A site that mixes exposed leucines with arginines and lysines poses a double problem: a binder must cover the nonpolar surface while accommodating long, positively charged side chains. The target here, a bacterial protein annotated as Twin-arginine translocation pathway signal, presented such a site, with the leucines on a helix and several basic residues in nearby loops.

Target sequence: MSKLKISRRKFLIGVSSFVATAATPAFVASSLSTIKPQFSSKKLSLYNVHTGEDFEGIYWRAGHYDEKALGRLADLLRDRRNNQKHPIDAHLFDLLHKLQSTLGTKEFYTVICGYRSPQTNAALRKLSNGVAKNSLHLKGKAIDIRLEHTSLKELCQAARSLKAGGVGYYPKSKFVHVDIRPKPAFWT

Starting minibinder, 93 residues: QQPGDESEDEQERRSDRMYPRLKKPWSMMNIPQLAEAMVRLERKRERARQQGDGAELRNVSRQVELLIIYVIQTMNLPQLQRFLALQEQRRQQ

Predicted complex (target, then binder):
């Protein structure tokens, strides 16, 4: 118990000396904390090609996700085939934000598919062998996108350079699949 | 093309000769017509495989893939389920 006193005493003396030399030292620490979070925000622009709905706005500010923005994004990304909703993992939006920065673009992502319900996934698997049984679209951890003024190949290459999850290239269907799986995986 | 034991394909071709019109794109087809188109392509693909016609097999297989993409991108869940049911029914004749 007394050994913590020595560490805390040196720490407190350093803080106290800093505080004593400035008439309002708590002011300074408070100001730095306030300034730092205000310059840090993440914005996304998404357009759902199937519903015509969009989202444009800040979803993360000063270290915190905006739960209202996340709710609107989850609505946008609902299964458009049966309107079922599912929470979308916010790290997927962080991936999309980093991808936009890497491309140096402010374009809207055109969303082809977000959440995919088990019922929709089962029906799609009957049509195509390429539809995974345990798709990350089922878990709100994947999105199929394109950009209007960036080529599909360029979008795919930028997504793969992040090494942040899975990236699938689907030129015939005109989208790139991105997800937040733990280990990068790339396919064509 | 002969009258009498005429198939739906033969009836359609005969009607087109009488009243010529533009080719019917998939966007103008209903779900039963799309399911019929899919099964006809599947049978055409099987015939090309049996005949060893590699060029036709590749061409028809591409058309099957494009129709699958069209169905996936345009149909909601009840429509998909109806398409799949009709496709299976027509495969069995």
């Amino acid at each position: 118990m007394s050994k913590l006193k020595i560490s805390r005493r040196k720490f407190l003396i350093g803080v106290s000396s800093f505080v004593a030399t400035a008439a309002t030292p708590a002011f300074v620490a408070s100001s730095l904390s306030t300034i730092k979070p205000q310059f840090s925000s993440k914005k996304l622009s998404l357009y759902n090609v199937h519903t015509g709905e969009d989202f444009e706005g800040i979803y993360w500010r000063a270290g915190h996700y905006d739960e209202k923005a996340l709710g609107r994004l989850a609505d946008l990304l609902r299964d458009r085939r049966n309107n079922q909703k599912h929470p979308i993992d916010a790290h997927l939006f962080d991936l999309l934000h980093k991808l936009q920065s890497t491309l140096g673009t402010k374009e809207f992502y055109t969303v082809i598919c977000g959440y995919r319900s088990p019922q929709t996934n089962a029906a799609l698997r009957k049509l195509s062998n390429g539809v995974a049984k345990n798709s990350l679209h089922l878990k709100g951890k994947a999105i199929d996108i394109r950009l209007e003024h960036t080529s599909l190949k360029e979008l795919c290459q930028a997504a793969r350079s992040l090494k942040a999850g899975g990236v699938g290239y689907y030129p015939k269907s005109k989208f790139v699949h991105v997800d937040i799986r733990p280990k990068p995986a790339f396919w064509t | 093309q002969q009258p009498g034991d005429e198939s739906e394909d033969e009836q359609e071709r005969r009607s087109d000769r009488m009243y010529p019109r533009l080719k019917k794109p998939w966007s103008m087809m209903n779900i039963p017509q799309l399911a019929e188109a899919m099964v006809r392509l599947e049978r055409k693909r099987e015939r090309a495989r049996q005949q060893g016609d590699g060029a036709e097999l590749r061409n028809v297989s591409r058309q099957v893939e494009l129709l699958i993409i069209y169905v996936i991108q345009t149909m909601n869940l009840p429509q998909l389920q109806r398409f799949l049911a009709l496709q299976e029914q027509r495969r069995q004749q």

The binder initially used its third and fourth helices and the loop between them. Each design changed the best binder so far, called the reference, and was compared with it. All structures and outcomes were computed, so every verdict rests on a prediction and none on an experiment.

For the N76Y variant, predicted affinity fell far below that of the starting design. N76, in the binder's connecting loop, had rested against target R81. With tyrosine there, the binder could not be placed reliably, which suggested that the loop had little room for an aromatic ring.

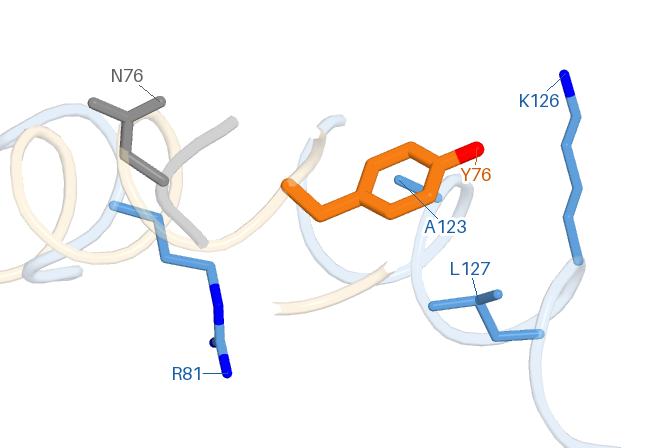
N76Y laid onto the earlier pose, with the old side chain gray, the new one orange, and target R81, A123, K126 and L127 blue. Each close-up shows one of several predicted models, with close polar atoms joined by dashes; some don't hold up in repeat predictions, and the text doesn't count them.

Taken on its own, I68K in helix 3 appeared to favor binding in the model. Isoleucine had simply touched target L127, whereas lysine kept that contact and added a hydrogen bond to its backbone. A hydrocarbon stem with a polar tip can do both jobs, which probably outweighed the loss of contact between binder F83 and target L127. This design became the reference.

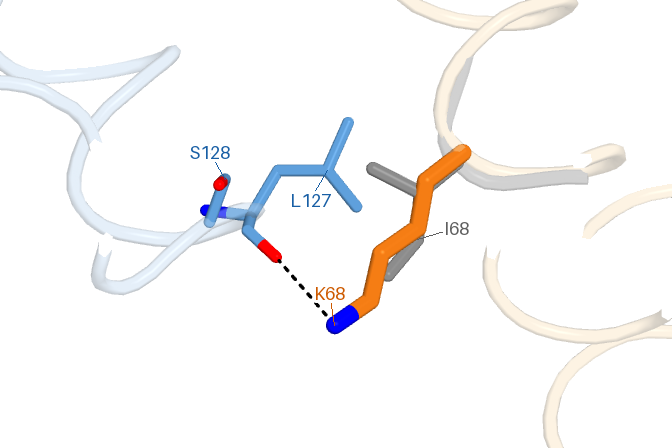
I68K beside target L127 and S128.

Calculations indicated that Q2G/L84E disfavored complex formation. Binder position 2 had no lasting contact in either form. L84, in helix 4, had covered target A123, K126 and L127, but glutamate reached only K126, and binder L80 lost target L124. A charge on this largely nonpolar patch was the likelier cause, although the changes were not separated.

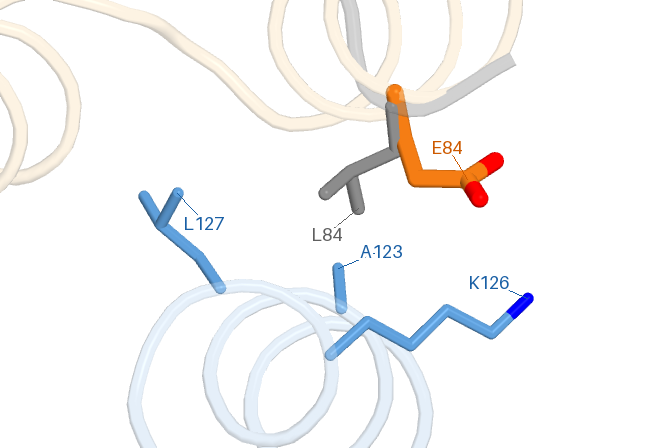
L84E with target A123, K126 and L127.

Following L77F, the target was predicted to be bound less well than by the reference. L77, at the start of helix 4, had made a backbone-to-backbone hydrogen bond with target R81 and nestled against R81, N82 and Q119. Phenylalanine kept all this and also reached target T120, but the binder shifted. The extra contact apparently came at the expense of overall fit.

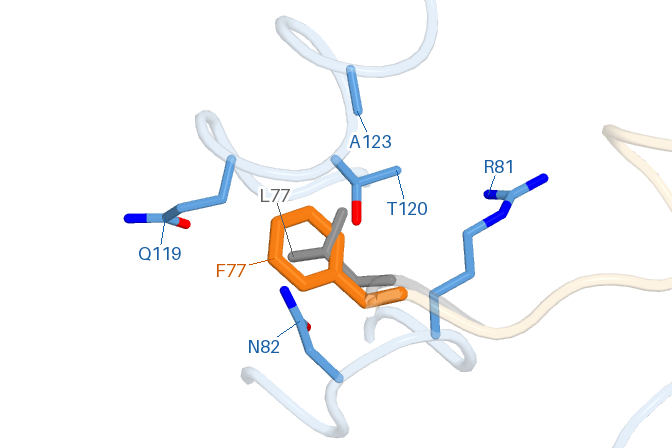
L77F among target R81, N82, Q119, T120 and A123.

Under the M75R variant, the modelled interaction was strongly disfavored. M75, in the binder's loop, had only grazed target R81, and the variant had no dependable binding position. Repulsion from target R80 and R81 was a plausible reason, as was disturbance of the loop itself.

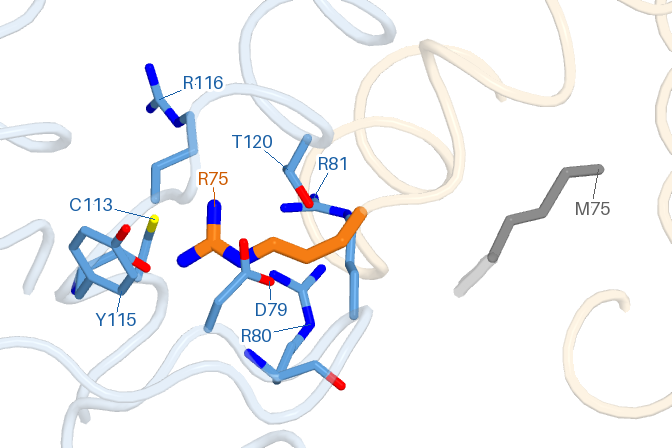
M75R laid onto the earlier pose, near target residues including D79, R80, R81 and R116.

For L77D, computed affinity dropped sharply. Leucine had fitted against target R81, N82 and Q119, whereas aspartate gave no trustworthy complex. Even beside an arginine, a short carboxylate seemed a poor substitute for nonpolar packing, since burying it means stripping away tightly held water.

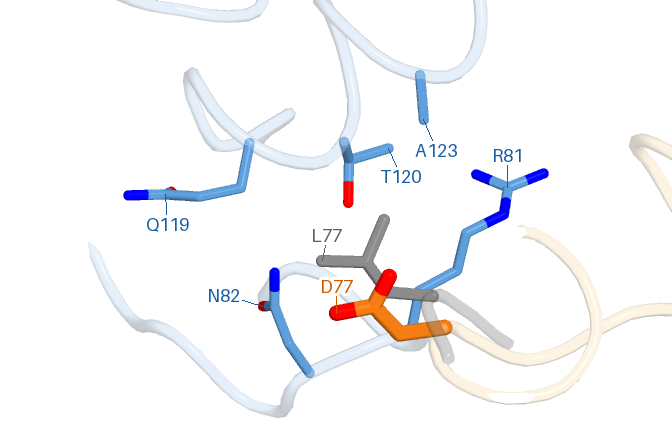
L77D with target R81, N82, Q119, T120 and A123.

By itself, V71W appeared to weaken predicted binding greatly. Valine in helix 3 had lain against target L127, but tryptophan found no steady partner and the binder moved. Binder Q73 and M75 gained hydrogen bonds to target R80 and R81, respectively, while binder I69 lost target K172 and binder I72 lost target R80 and L124. The ring was probably too large for the original arrangement.

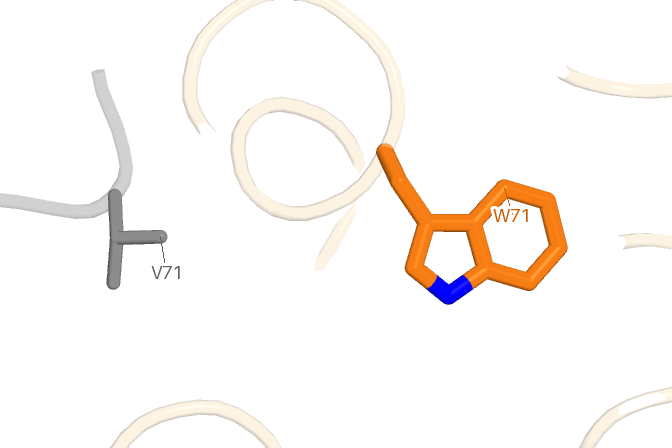
V71W, with the old binder laid onto the new pose and no target residue near enough to draw.

The calculations found I72V roughly neutral toward complex formation. Valine gave up isoleucine's contact with target L127 but retained L124 and the hydrogen bonds to target R80 and R81. Those bonds came from the backbone of helix 3, which may explain why a methyl group was dispensable.

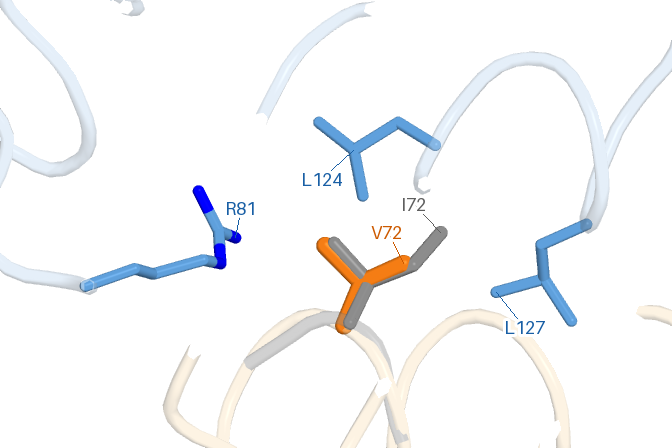
I72V beside target R81, L124 and L127.

After N76Q, the target was expected to be held less tightly. Both amides leaned on target R81, but the binder shifted with the longer one. Together with the tyrosine result, this suggested that the loop preferred a compact residue here.

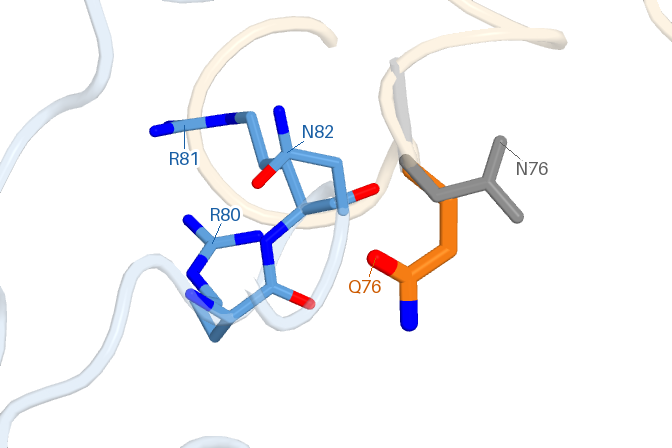
N76Q with target R80, R81 and N82.

Under Q2L, the predicted interaction was essentially unaffected. Neither residue at this position near the binder's N terminus touched the target consistently, so the added nonpolar surface presumably had nothing to cover.

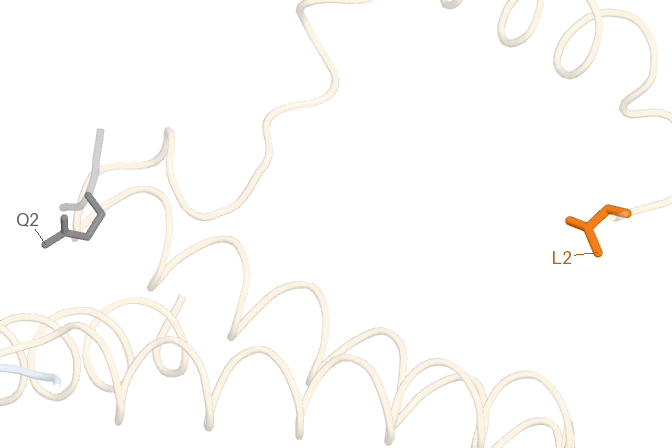
Q2L, with the old binder laid onto the new pose and no target residue within drawing range.

For V71I/L84A, modelled affinity fell steeply. Binder position 71 still met target L127, but alanine at 84 lost the contacts with target A123, K126 and L127, and binder L80 again lost target L124. The resemblance to the design containing L84E pointed toward position 84, without excluding a cost from V71I.

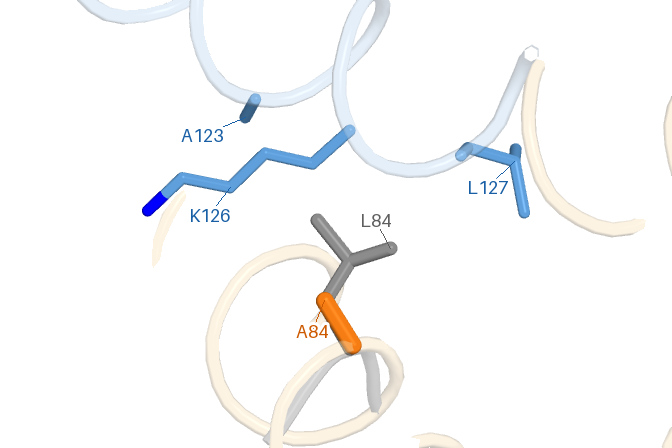
L84A with target A123, K126 and L127.

On its own, I72A appeared to favor binding in the prediction. Alanine gave up the packing against target L124 and L127 and the backbone hydrogen bond to target R80, keeping the one to R81. Meanwhile, binder F83 regained target L127. Alanine may have let the helices settle in a way that valine's smaller trim did not, though the contacts explained the gain only partly. The reference now carried I68K/I72A.

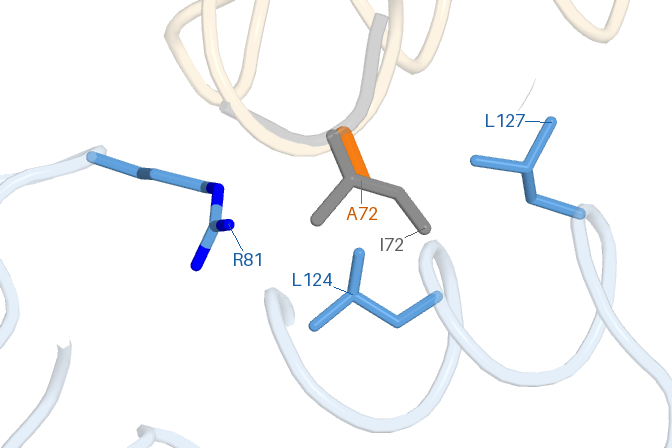
I72A beside target R81, L124 and L127.

Calculations indicated that D9Q made little difference to complex formation. Neither aspartate nor glutamine at this helix 1 position had a persistent target partner in these models, consistent with the charge mattering little in this background.

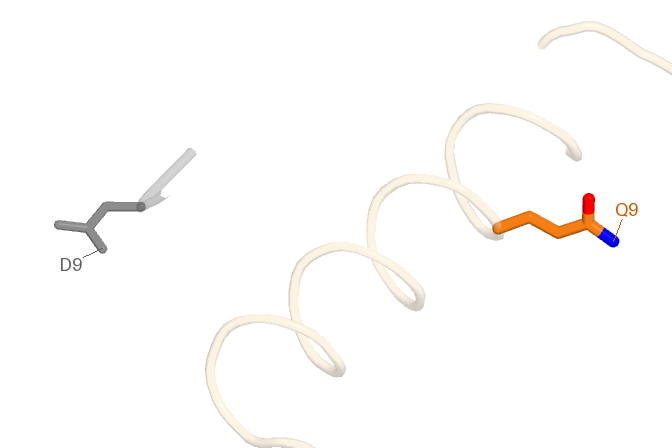
D9Q, with the old binder laid onto the new pose and no target residue close enough to show.

Following Q2N/L80V, the target was predicted to be bound far more weakly. Binder position 2 remained without a steady contact. L80 in helix 4 had spanned target A123 and L124, whereas valine only brushed A123, and binder L77 lost target N82. Valine's shorter reach was the probable cause, though it was not tested alone.

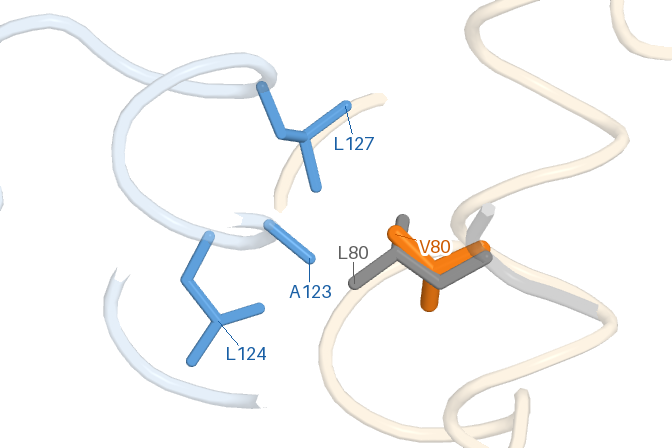
L80V with target A123, L124 and L127.

Under P25E/K68Q, the computed interaction was favored. Glutamine preserved lysine's packing and hydrogen bond to target L127 and also touched target S128. Position 25 in helix 1 made no steady contact before or after, yet binder E12 now met target P171 and formed a salt bridge with target K174. Removing proline may have adjusted helix 1, and both changes made the binder more negative against a basic site, so neither could be credited alone. Both joined I72A in the new reference.

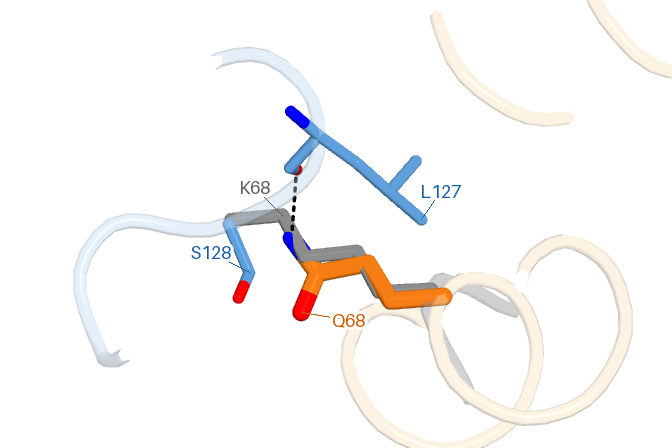
K68Q beside target L127 and S128.

For D16K/E65Y, predicted affinity was much lower. Binder D16 had formed a salt bridge with target K174, and lysine put a like charge there instead. Binder E65 had packed against and paired with target K172, whereas tyrosine only skimmed K172 and S173. The salt bridges from binder D9 and E12 to target K153 and K174 also vanished, as did binder I69's contact with target K172. Together, the changes seemed to undo the charge matching along this edge.

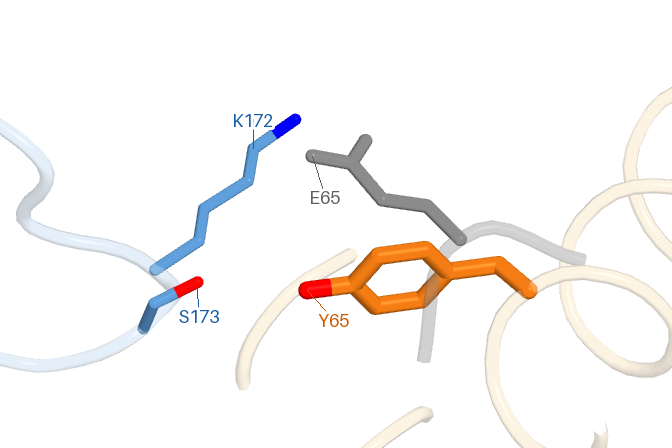
E65Y with target K172 and S173.

Taken as a pair, Q11E/L77E appeared to disfavor modelled binding strongly. Binder Q11 had scarcely reached target K172, while L77 had been seated against target R81, N82 and Q119. The variant could not be positioned with confidence. The earlier aspartate result made a charge at 77 the main suspect.

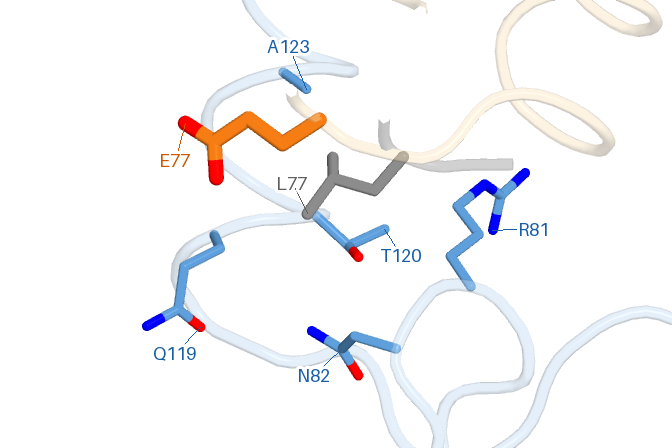
L77E with target R81, N82, Q119, T120 and A123.

By calculation, E8D/Q73D was about neutral toward complex formation. Shortening binder residue 8 removed its contact with target T188, while D73 kept the backbone hydrogen bond to target R80 and added contact with target H50. These effects may have been small or may have cancelled, and the reference was retained.

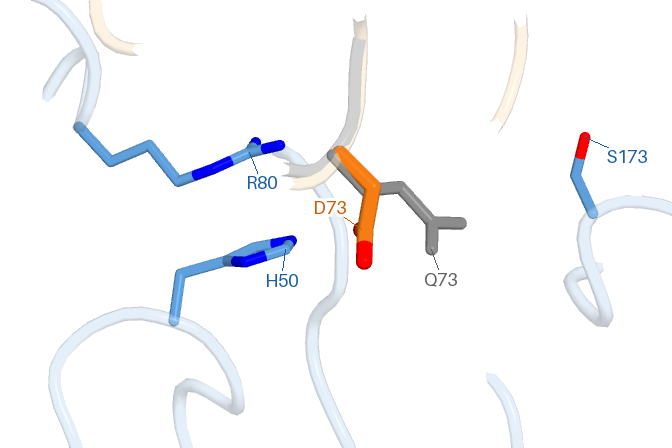
Q73D with target H50, R80 and S173.

The best design overall differed from the start by P25E/I68Q/I72A. It was predicted to bind far better than the start, with a confidently modelled interface.

Final sequence: QQPGDESEDEQERRSDRMYPRLKKEWSMMNIPQLAEAMVRLERKRERARQQGDGAELRNVSRQVELLQIYVAQTMNLPQLQRFLALQEQRRQQ

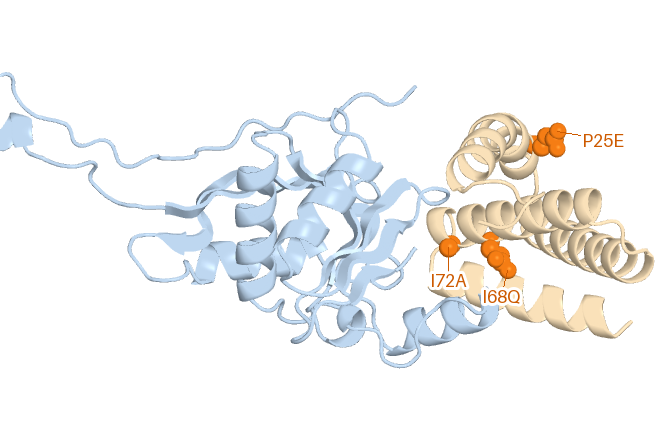
The final complex, with the target pale blue, the binder pale orange, and the side chains that differ from the start as orange spheres.

The predictions favored a binder with closely fitted aliphatic side chains: L77 against target R81, N82 and Q119, and V71, L80 and L84 over the target helix bearing A123, L124 and L127. Binder position 68 did best with a long polar side chain able to donate a hydrogen bond to the target backbone. Position 72 did best with alanine, which left binder residues 72, 73 and 77 engaging the target's arginine loop through their backbone. Along the edge, the best design paired its acidic D9, E12, D16 and E65 with the target's lysines K153, K172 and K174.

The predictions went against binders with bulky rings at 71, 76 or 77, a longer amide at 76, arginine at 75, or an acid at 77. They also disfavored designs that shortened L80 or L84, put a charge at 84, or replaced the acids at 16 and 65, although that evidence came from paired changes.